User: The target is a bacterial reactive intermediate/imine deaminase.

Target sequence: MKKAVVTDKSPKAIGPYSQAVKISDLVFVSGQIGNDPKTGEMVKGGINVQTRQVLKNLNEVLKAAGTAEKNVLKVTVYLTNMEDFPVVNGIYGKFFSEPYPARATVQVTRLPKDAIIEIECIAYKSSSHGHADDEGCCGGCC

Starting minibinder: QIKISDAELQRLYNERMAEIDEIYDIDEVEGYAEAGEKLYKELLKKYGINKKKVKKLFNYYIN

The predicted pose of the binder on its target:
């Protein structure tokens, strides 16, 4: 049964989606744009700054899911301008390490909130064994 | 007055930001963004550039 991942350290889900969903050993992370979770606004700056914020948001969701960037298997990068790819690729390459995730990069006409970059990923997470103290939703609080 | 094309301004900004990138950890977005804003303003002043024109080039770098 799939489980939603929730954290306040990445932009909150404000529609019919989860920040991520996990099932068995897999984590599916929703596309991240350059919103600052503290302000709720797009970070000020061009592709350099927005790429860093996107990766920070992605990383916080991965942490909340119980995994890390080293366990990312597949990445899809959406750009509104492919000329930004060399800049994105430089920053991306510092965030990930070998072996790098499988990747697609595509140019699209438009992204949510007129973002210039969006990144989604699929990651691996080992299932818990032995010491799975699951703090389930309390009986009357959820 | 120093003249610069829109494409060369974008390239110069990105090149300078790559140098600044070496100073900040990947998750230090706020400090990196502040450094980028200072660089951006420096370049506008140096080349006498209209903010509206640069916003178009950087998508929405400034308000």
């Amino acid at each position: 049964m799939k489980k939603a991942v929730v954290t306040d350290k990445s932009p909150k889900a404000i529609g019919p989606y989860s920040q991520a969903v996990k099932i068995s050993d897999l984590v599916f992370v929703s596309g991240q744009i350059g919103n600052d979770p503290k302000t709720g606004e797009m970070v000020k700056g061009g592709i350099n700054v927005q790429t860093r914020q996107v990766l920070k948001n992605l990383n916080e969701v991965l942490k909340a899911a119980g995994t890390a960037e080293k366990n990312v298997l597949k990445v899809t990068v959406y750009l509104t301008n492919m000329e930004d790819f060399p800049v994105v690729n430089g920053i991306y390459g510092k965030f990930f390490s070998e072996p790098y995730p499988a990747r697609a990069t595509v140019q699209v006409t438009r992204l949510p909130k007129d973002a210039i970059i969006e990144i989604e990923c699929i990651a691996y997470k080992s299932s818990s064994h032995g010491h799975a103290d699951d703090e389930g939703c309390c009986g009357g609080c959820c | 007055q120093i003249k610069i094309s829109d494409a060369e301004l974008q390239r110069l900004y990105n090149e300078r930001m790559a140098e600044i990138d070496e100073i900040y950890d990947i998750d230090e977005v706020e400090g990196y963004a502040e450094a980028g804003e200072k660089l951006y303003k420096e370049l506008l002043k140096k080349y006498g550039i209209n903010k509206k024109k640069v916003k178009k080039l950087f998508n929405y770098y400034i308000n």

Reply: Every structure and binding outcome here is a computer prediction, not a measurement.

User: Does p.Gln10Glu with p.Asp27Ser make a stronger binder or a weaker one?

Reply: A stronger one, by prediction, and it becomes the working design. The binder's loop residue Asp27 only grazes target Arg52 and Lys56, whereas Ser27 makes a backbone hydrogen bond to Lys56. In helix 1, previously free position 10 now puts a negative charge near target Asp84, so the loop swap seems the likelier help.

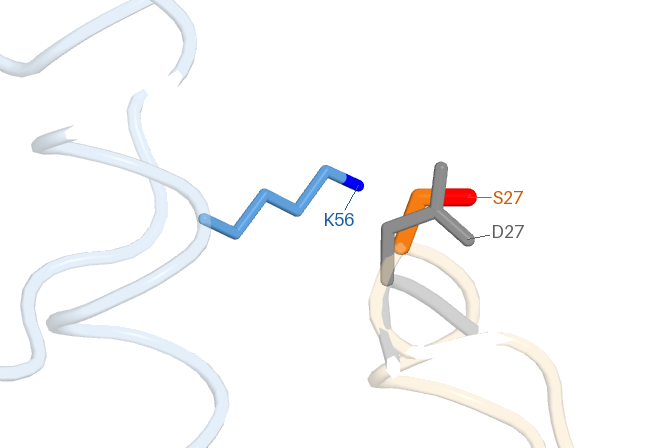
The p.Asp27Ser swap beside target Lys56, with the old side chain gray, the new orange and the target's blue. Throughout, dashed lines are the polar contacts of just the one model drawn; the text counts only contacts that most of the models share.

User: Would p.Asp25Phe, p.Glu28Asp and p.Leu43Phe disrupt binding?

Reply: Yes, predicted binding weakens, so this mutant is dropped. Loop position 25 trades a backbone hydrogen bond to target Arg52 for packing against Ile91, Lys94 and Phe95. Neither Asp28 nor Phe43 holds a contact. The binder shifts, and its Asn14 and Met17 leave the target, but no single swap can be blamed.

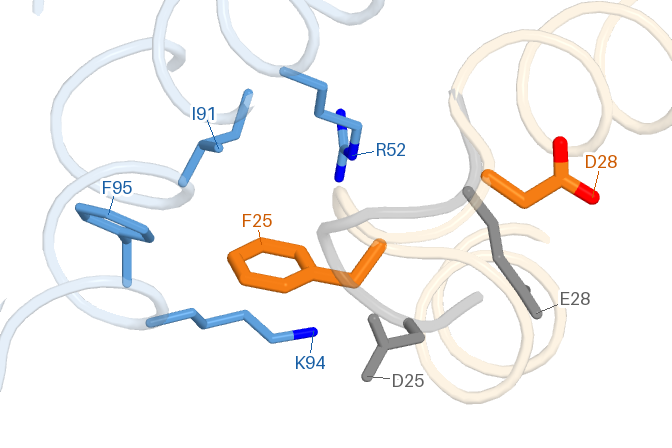
The p.Asp25Phe and p.Glu28Asp swaps with target Arg52, Ile91, Lys94 and Phe95.

User: What happens with p.Asp25Phe, p.Ala33Val and p.Phe58Tyr?

Reply: Binding likely goes up, and all three join the working design. The binder shifts, with Phe25 lying against target Ile91, Lys94 and Phe95 while keeping the backbone bond to Arg52. That largely greasy patch plausibly suits a ring. Val33 in helix 2 touches target Val49, as alanine does, and Tyr58 makes no lasting contact. The credit belongs to the set.

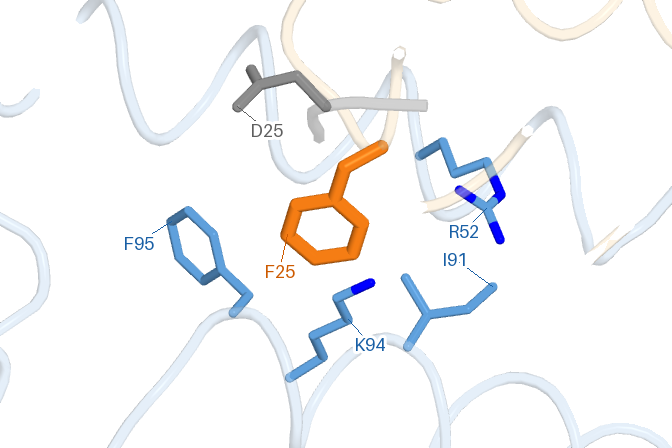
The p.Asp25Phe swap with target Arg52, Ile91, Lys94 and Phe95.

User: Do p.Val29Ile and p.Lys38Glu do anything to binding at all?

Reply: Yes, they are predicted to weaken it greatly. In the working design's helix 2, Val29 rests against target Arg52 and Gln53, while binder Lys38 is uninvolved. The mutant cannot be placed reliably, so crowding by the larger isoleucine is only a guess.

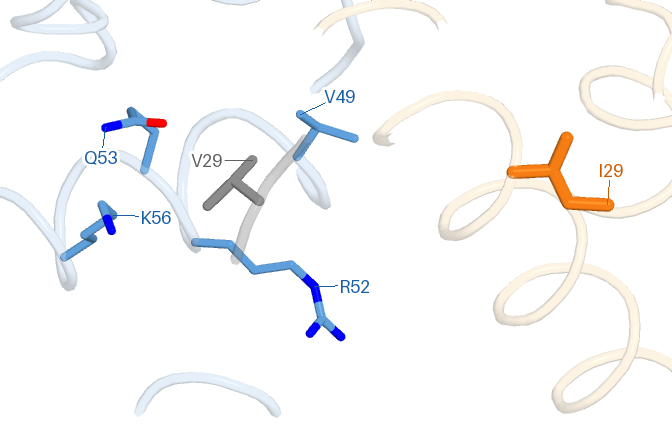
The p.Val29Ile swap, overlaid on the earlier pose, with target Val49, Arg52, Gln53 and Lys56.

User: Is the mutant with p.Asp21Gln, p.Ile26Glu and p.Tyr60Gln stronger or weaker?

Reply: Far weaker in the predictions, with no dependable docking. The swaps remove Asp21's charge, which pairs with target Arg52 and Lys94; Ile26's hydrocarbon, nestled against target Arg52, Leu55, Lys56 and Phe95; and Tyr60's ring on target Val87. Any of these losses could matter.

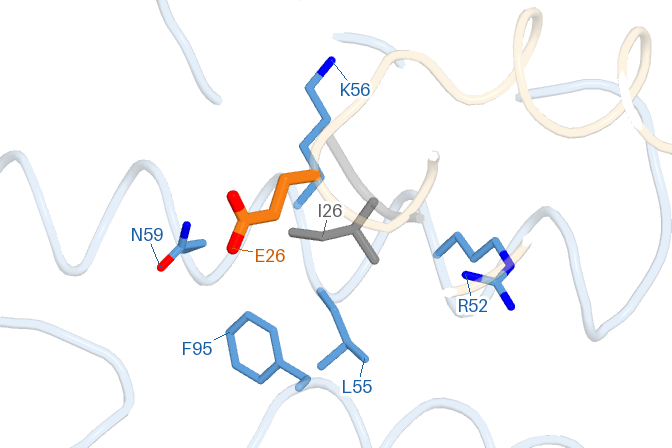
The p.Ile26Glu swap with target Arg52, Leu55, Lys56, Asn59 and Phe95.

User: Would p.Phe25Asp, p.Val33Ala and p.Glu34Lys disrupt binding?

Reply: Yes, severe disruption is predicted, and no convincing complex forms. Binder Glu34 has no steady partner to lose, and Val33 touches only target Val49. Taking Phe25's ring off its hydrophobic patch is a plausible cause.

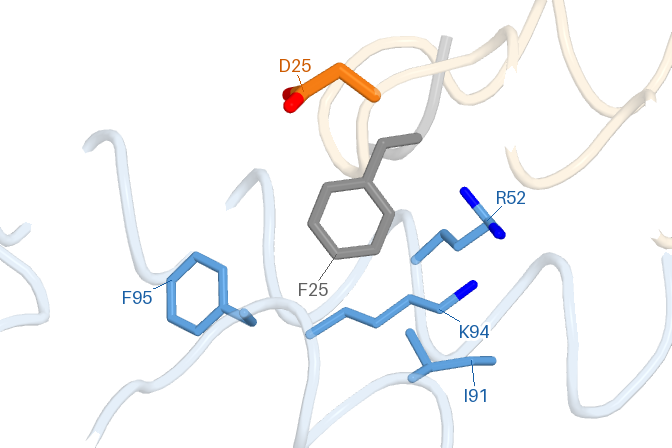
The p.Phe25Asp swap with target Arg52, Ile91, Lys94 and Phe95.

User: What happens with just p.Glu28Asp and p.Leu43Phe?

Reply: Binding is expected to rise, and both enter the working design. Neither loop position 28 nor helix 2 position 43 engages the target before or after, so contacts don't explain it. The pair also appears in an earlier losing mutant, suggesting that context matters.

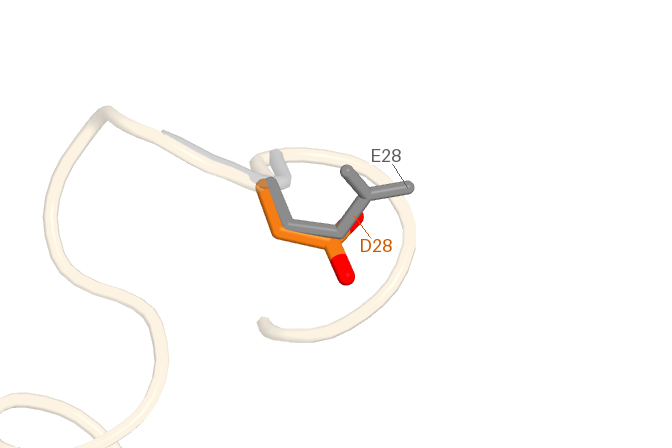
The p.Glu28Asp swap, with no target residue close enough to draw.

User: Do p.Ile26Val and p.Val29Ser affect binding at all?

Reply: Yes, modelled binding falls sharply. Val26 still reaches target Arg52, Lys56 and Phe95, and adds Leu55. Ser29 hydrogen-bonds to target Gln53 but gives up valine's packing on Arg52. The smaller side chains probably fill the interface less snugly.

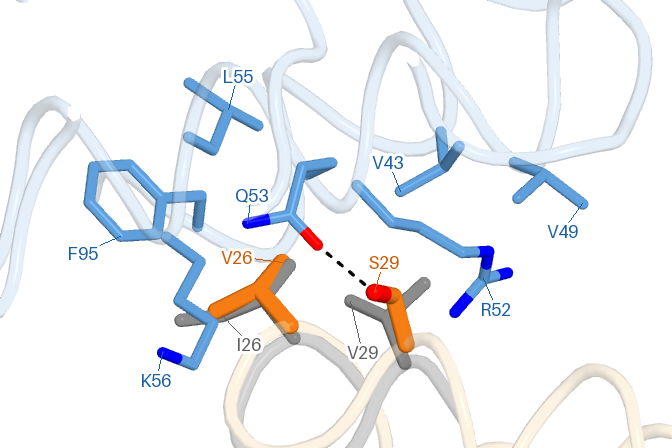
The p.Ile26Val and p.Val29Ser swaps with target residues including Arg52, Gln53, Lys56 and Phe95.

User: Is the binder stronger or weaker with p.Glu22Arg and p.Ser27Val?

Reply: Neither; predicted binding is about equal, and the working design stays. Arg22 loses glutamate's salt bridge to target Lys94, which thus looks dispensable. Val27 keeps the bond to target Lys56, as a backbone interaction can with a different side chain.

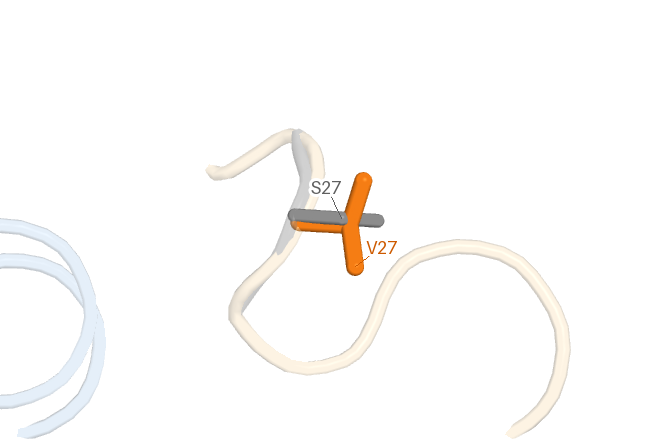
The p.Ser27Val swap, with no target residue near enough to show.

User: Would p.Val29Ile, p.Ile49Gly and p.Tyr58Phe disrupt binding?

Reply: Yes, badly, the predictions say. Ile29 adds target Lys56 to valine's contacts, but the binder loses Glu22's salt bridge and Phe25's backbone bond. Extra bulk may nudge the loop aside, though positions 49 and 58, both without steady contacts, could act through the binder's fold.

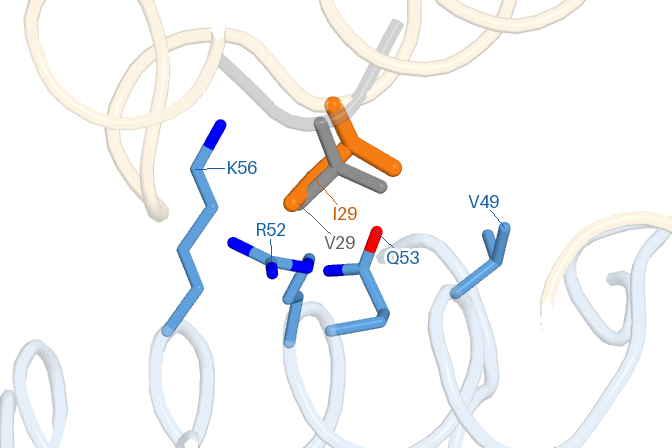
The p.Val29Ile swap with target Val49, Arg52, Gln53 and Lys56.

User: What happens with p.Asp21Glu and p.Glu22Tyr?

Reply: Computed binding goes down. Glu21 keeps the salt bridges to target Arg52 and Lys94, while Tyr22 loses its link to Lys94. Since that loss is tolerated in the Arg22 mutant, the longer acid or the tyrosine itself may be responsible.

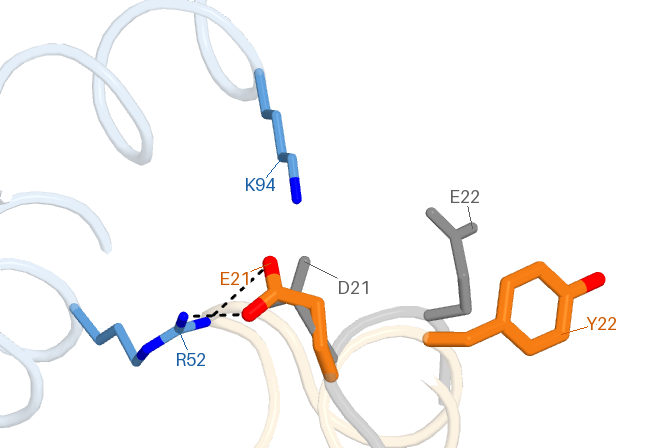
The p.Asp21Glu and p.Glu22Tyr swaps with target Arg52 and Lys94.

User: Do p.Ile23Lys, p.Ser27Ile and p.Val33Ala do anything?

Reply: Not really; they are predicted to be neutral and are not kept. Position 23 stays out of contact, and Ile27 retains the backbone bond to target Lys56. Ala33 lets go of target Val49, but binder Tyr32 and Ile62 now touch it, perhaps compensating.

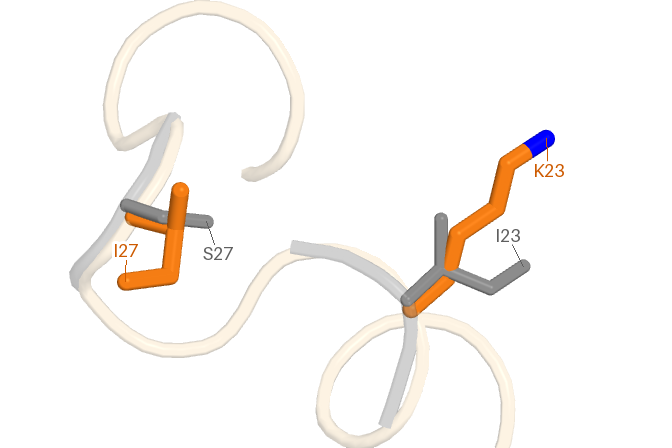
The p.Ser27Ile and p.Ile23Lys swaps, with no target residue close enough to draw.

User: Stronger or weaker with p.Phe25Arg and p.Val29Ser?

Reply: Much weaker, as modelled, with no trustworthy placement. Both swaps replace hydrophobic packing residues with polar ones, and Arg25 may also be repelled by target Arg52 and Lys94.

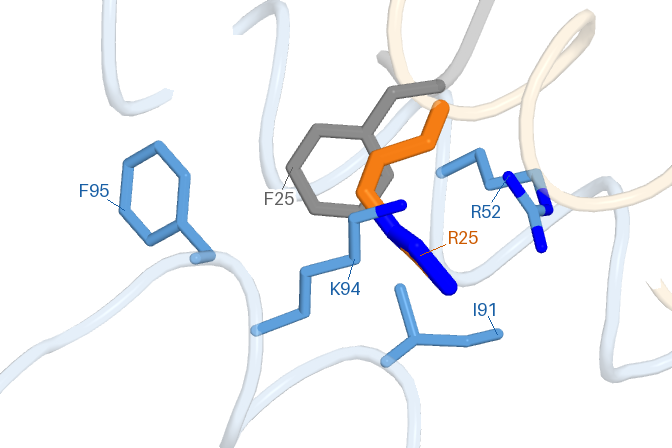
The p.Phe25Arg swap, overlaid on the earlier pose, with target Arg52, Ile91, Lys94 and Phe95.

User: Would p.Phe25Asp and p.Tyr58Phe disrupt binding?

Reply: Yes, a large loss is predicted. Asp25 merely brushes target Arg52, abandoning the ring's contacts with Ile91, Lys94 and Phe95. Position 58 stays off the interface, which points toward the missing ring, although p.Tyr58Phe is never tested alone.

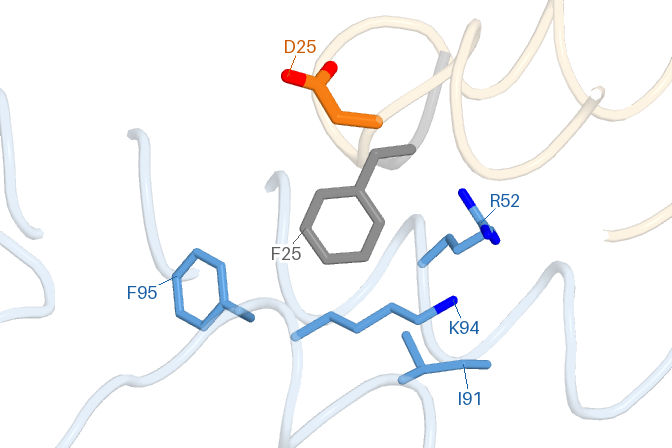
The p.Phe25Asp swap with target Arg52, Ile91, Lys94 and Phe95.

User: What happens with p.Asp21Tyr and p.Ile62Asn?

Reply: Predicted binding plunges, and the binder finds no reliable position. Tyrosine cannot replace Asp21's salt bridges to target Arg52 and Lys94. Ile62, in helix 3, bonds backbone to backbone with target Gly46, and replacing it may also contribute.

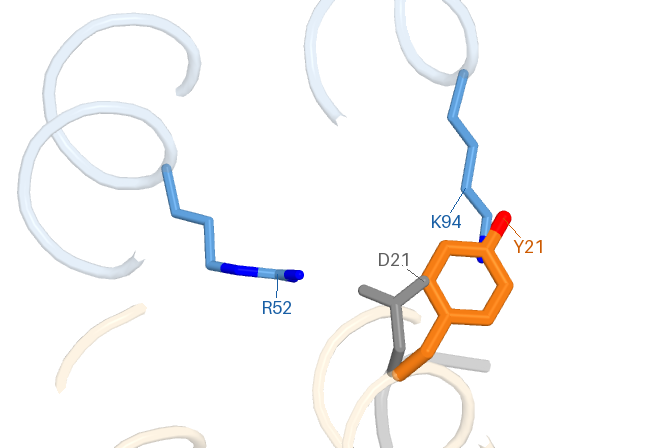
The p.Asp21Tyr swap, overlaid on the earlier pose, with target Arg52 and Lys94.

User: Do p.Ile62Ser and p.Asn63His change anything?

Reply: Yes, they greatly weaken computed binding. Ser62 keeps the backbone bond to target Gly46, position 63 switches its own from Gly46 to Ile47, and binder Tyr60 leaves target Val87. The tail may sit less well, though these modest changes only partly explain the drop.

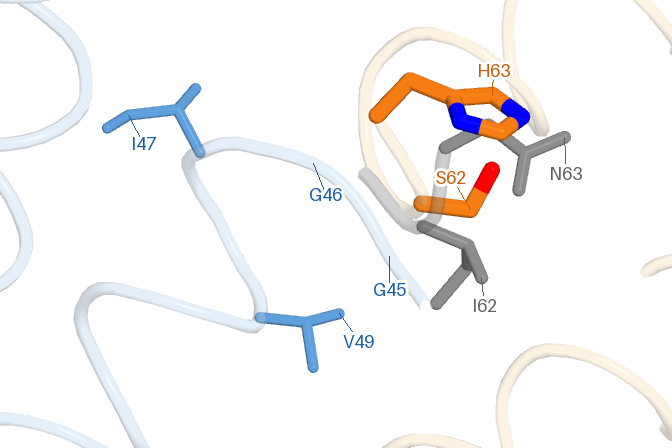
The p.Asn63His and p.Ile62Ser swaps with target Gly45, Gly46, Ile47 and Val49.

User: Which design is best overall?

Reply: The one carrying p.Gln10Glu, p.Asp25Phe, p.Asp27Ser, p.Glu28Asp, p.Ala33Val, p.Leu43Phe and p.Phe58Tyr. It is predicted to bind far better than the start, with a confidently modelled interface.

Final sequence: QIKISDAELERLYNERMAEIDEIYFISDVEGYVEAGEKLYKEFLKKYGINKKKVKKLYNYYIN

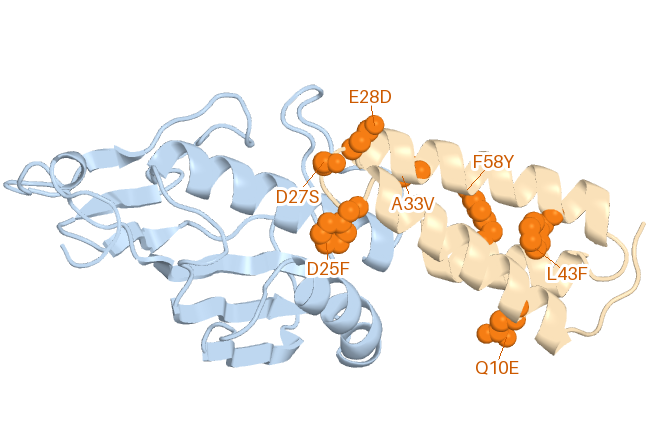
The final complex, target pale blue and binder pale orange, with side chains that differ from the start as orange spheres.

User: What does this target want from a binder?

Reply: The predictions favor hydrophobic packing around target Arg52, edged with complementary charge. On the binder, that means a short acid at 21 for target Arg52 and Lys94, phenylalanine at 25 for Ile91 and Phe95, isoleucine at 26 for Arg52, Lys56 and Phe95, and valine at 29 for Arg52 and Gln53. Binder Tyr32 hydrogen-bonds to target Asn48, Tyr60 covers target Val87, and the backbone of Ile62 and Asn63 holds target Gly46.

Binder positions 22, 27 and 33 look more forgiving. The predictions argue against charge at 25 or 26, resizing Val29, removing the acid at 21 and replacing the last two residues. Because the swaps come in groups, each preference remains an inference.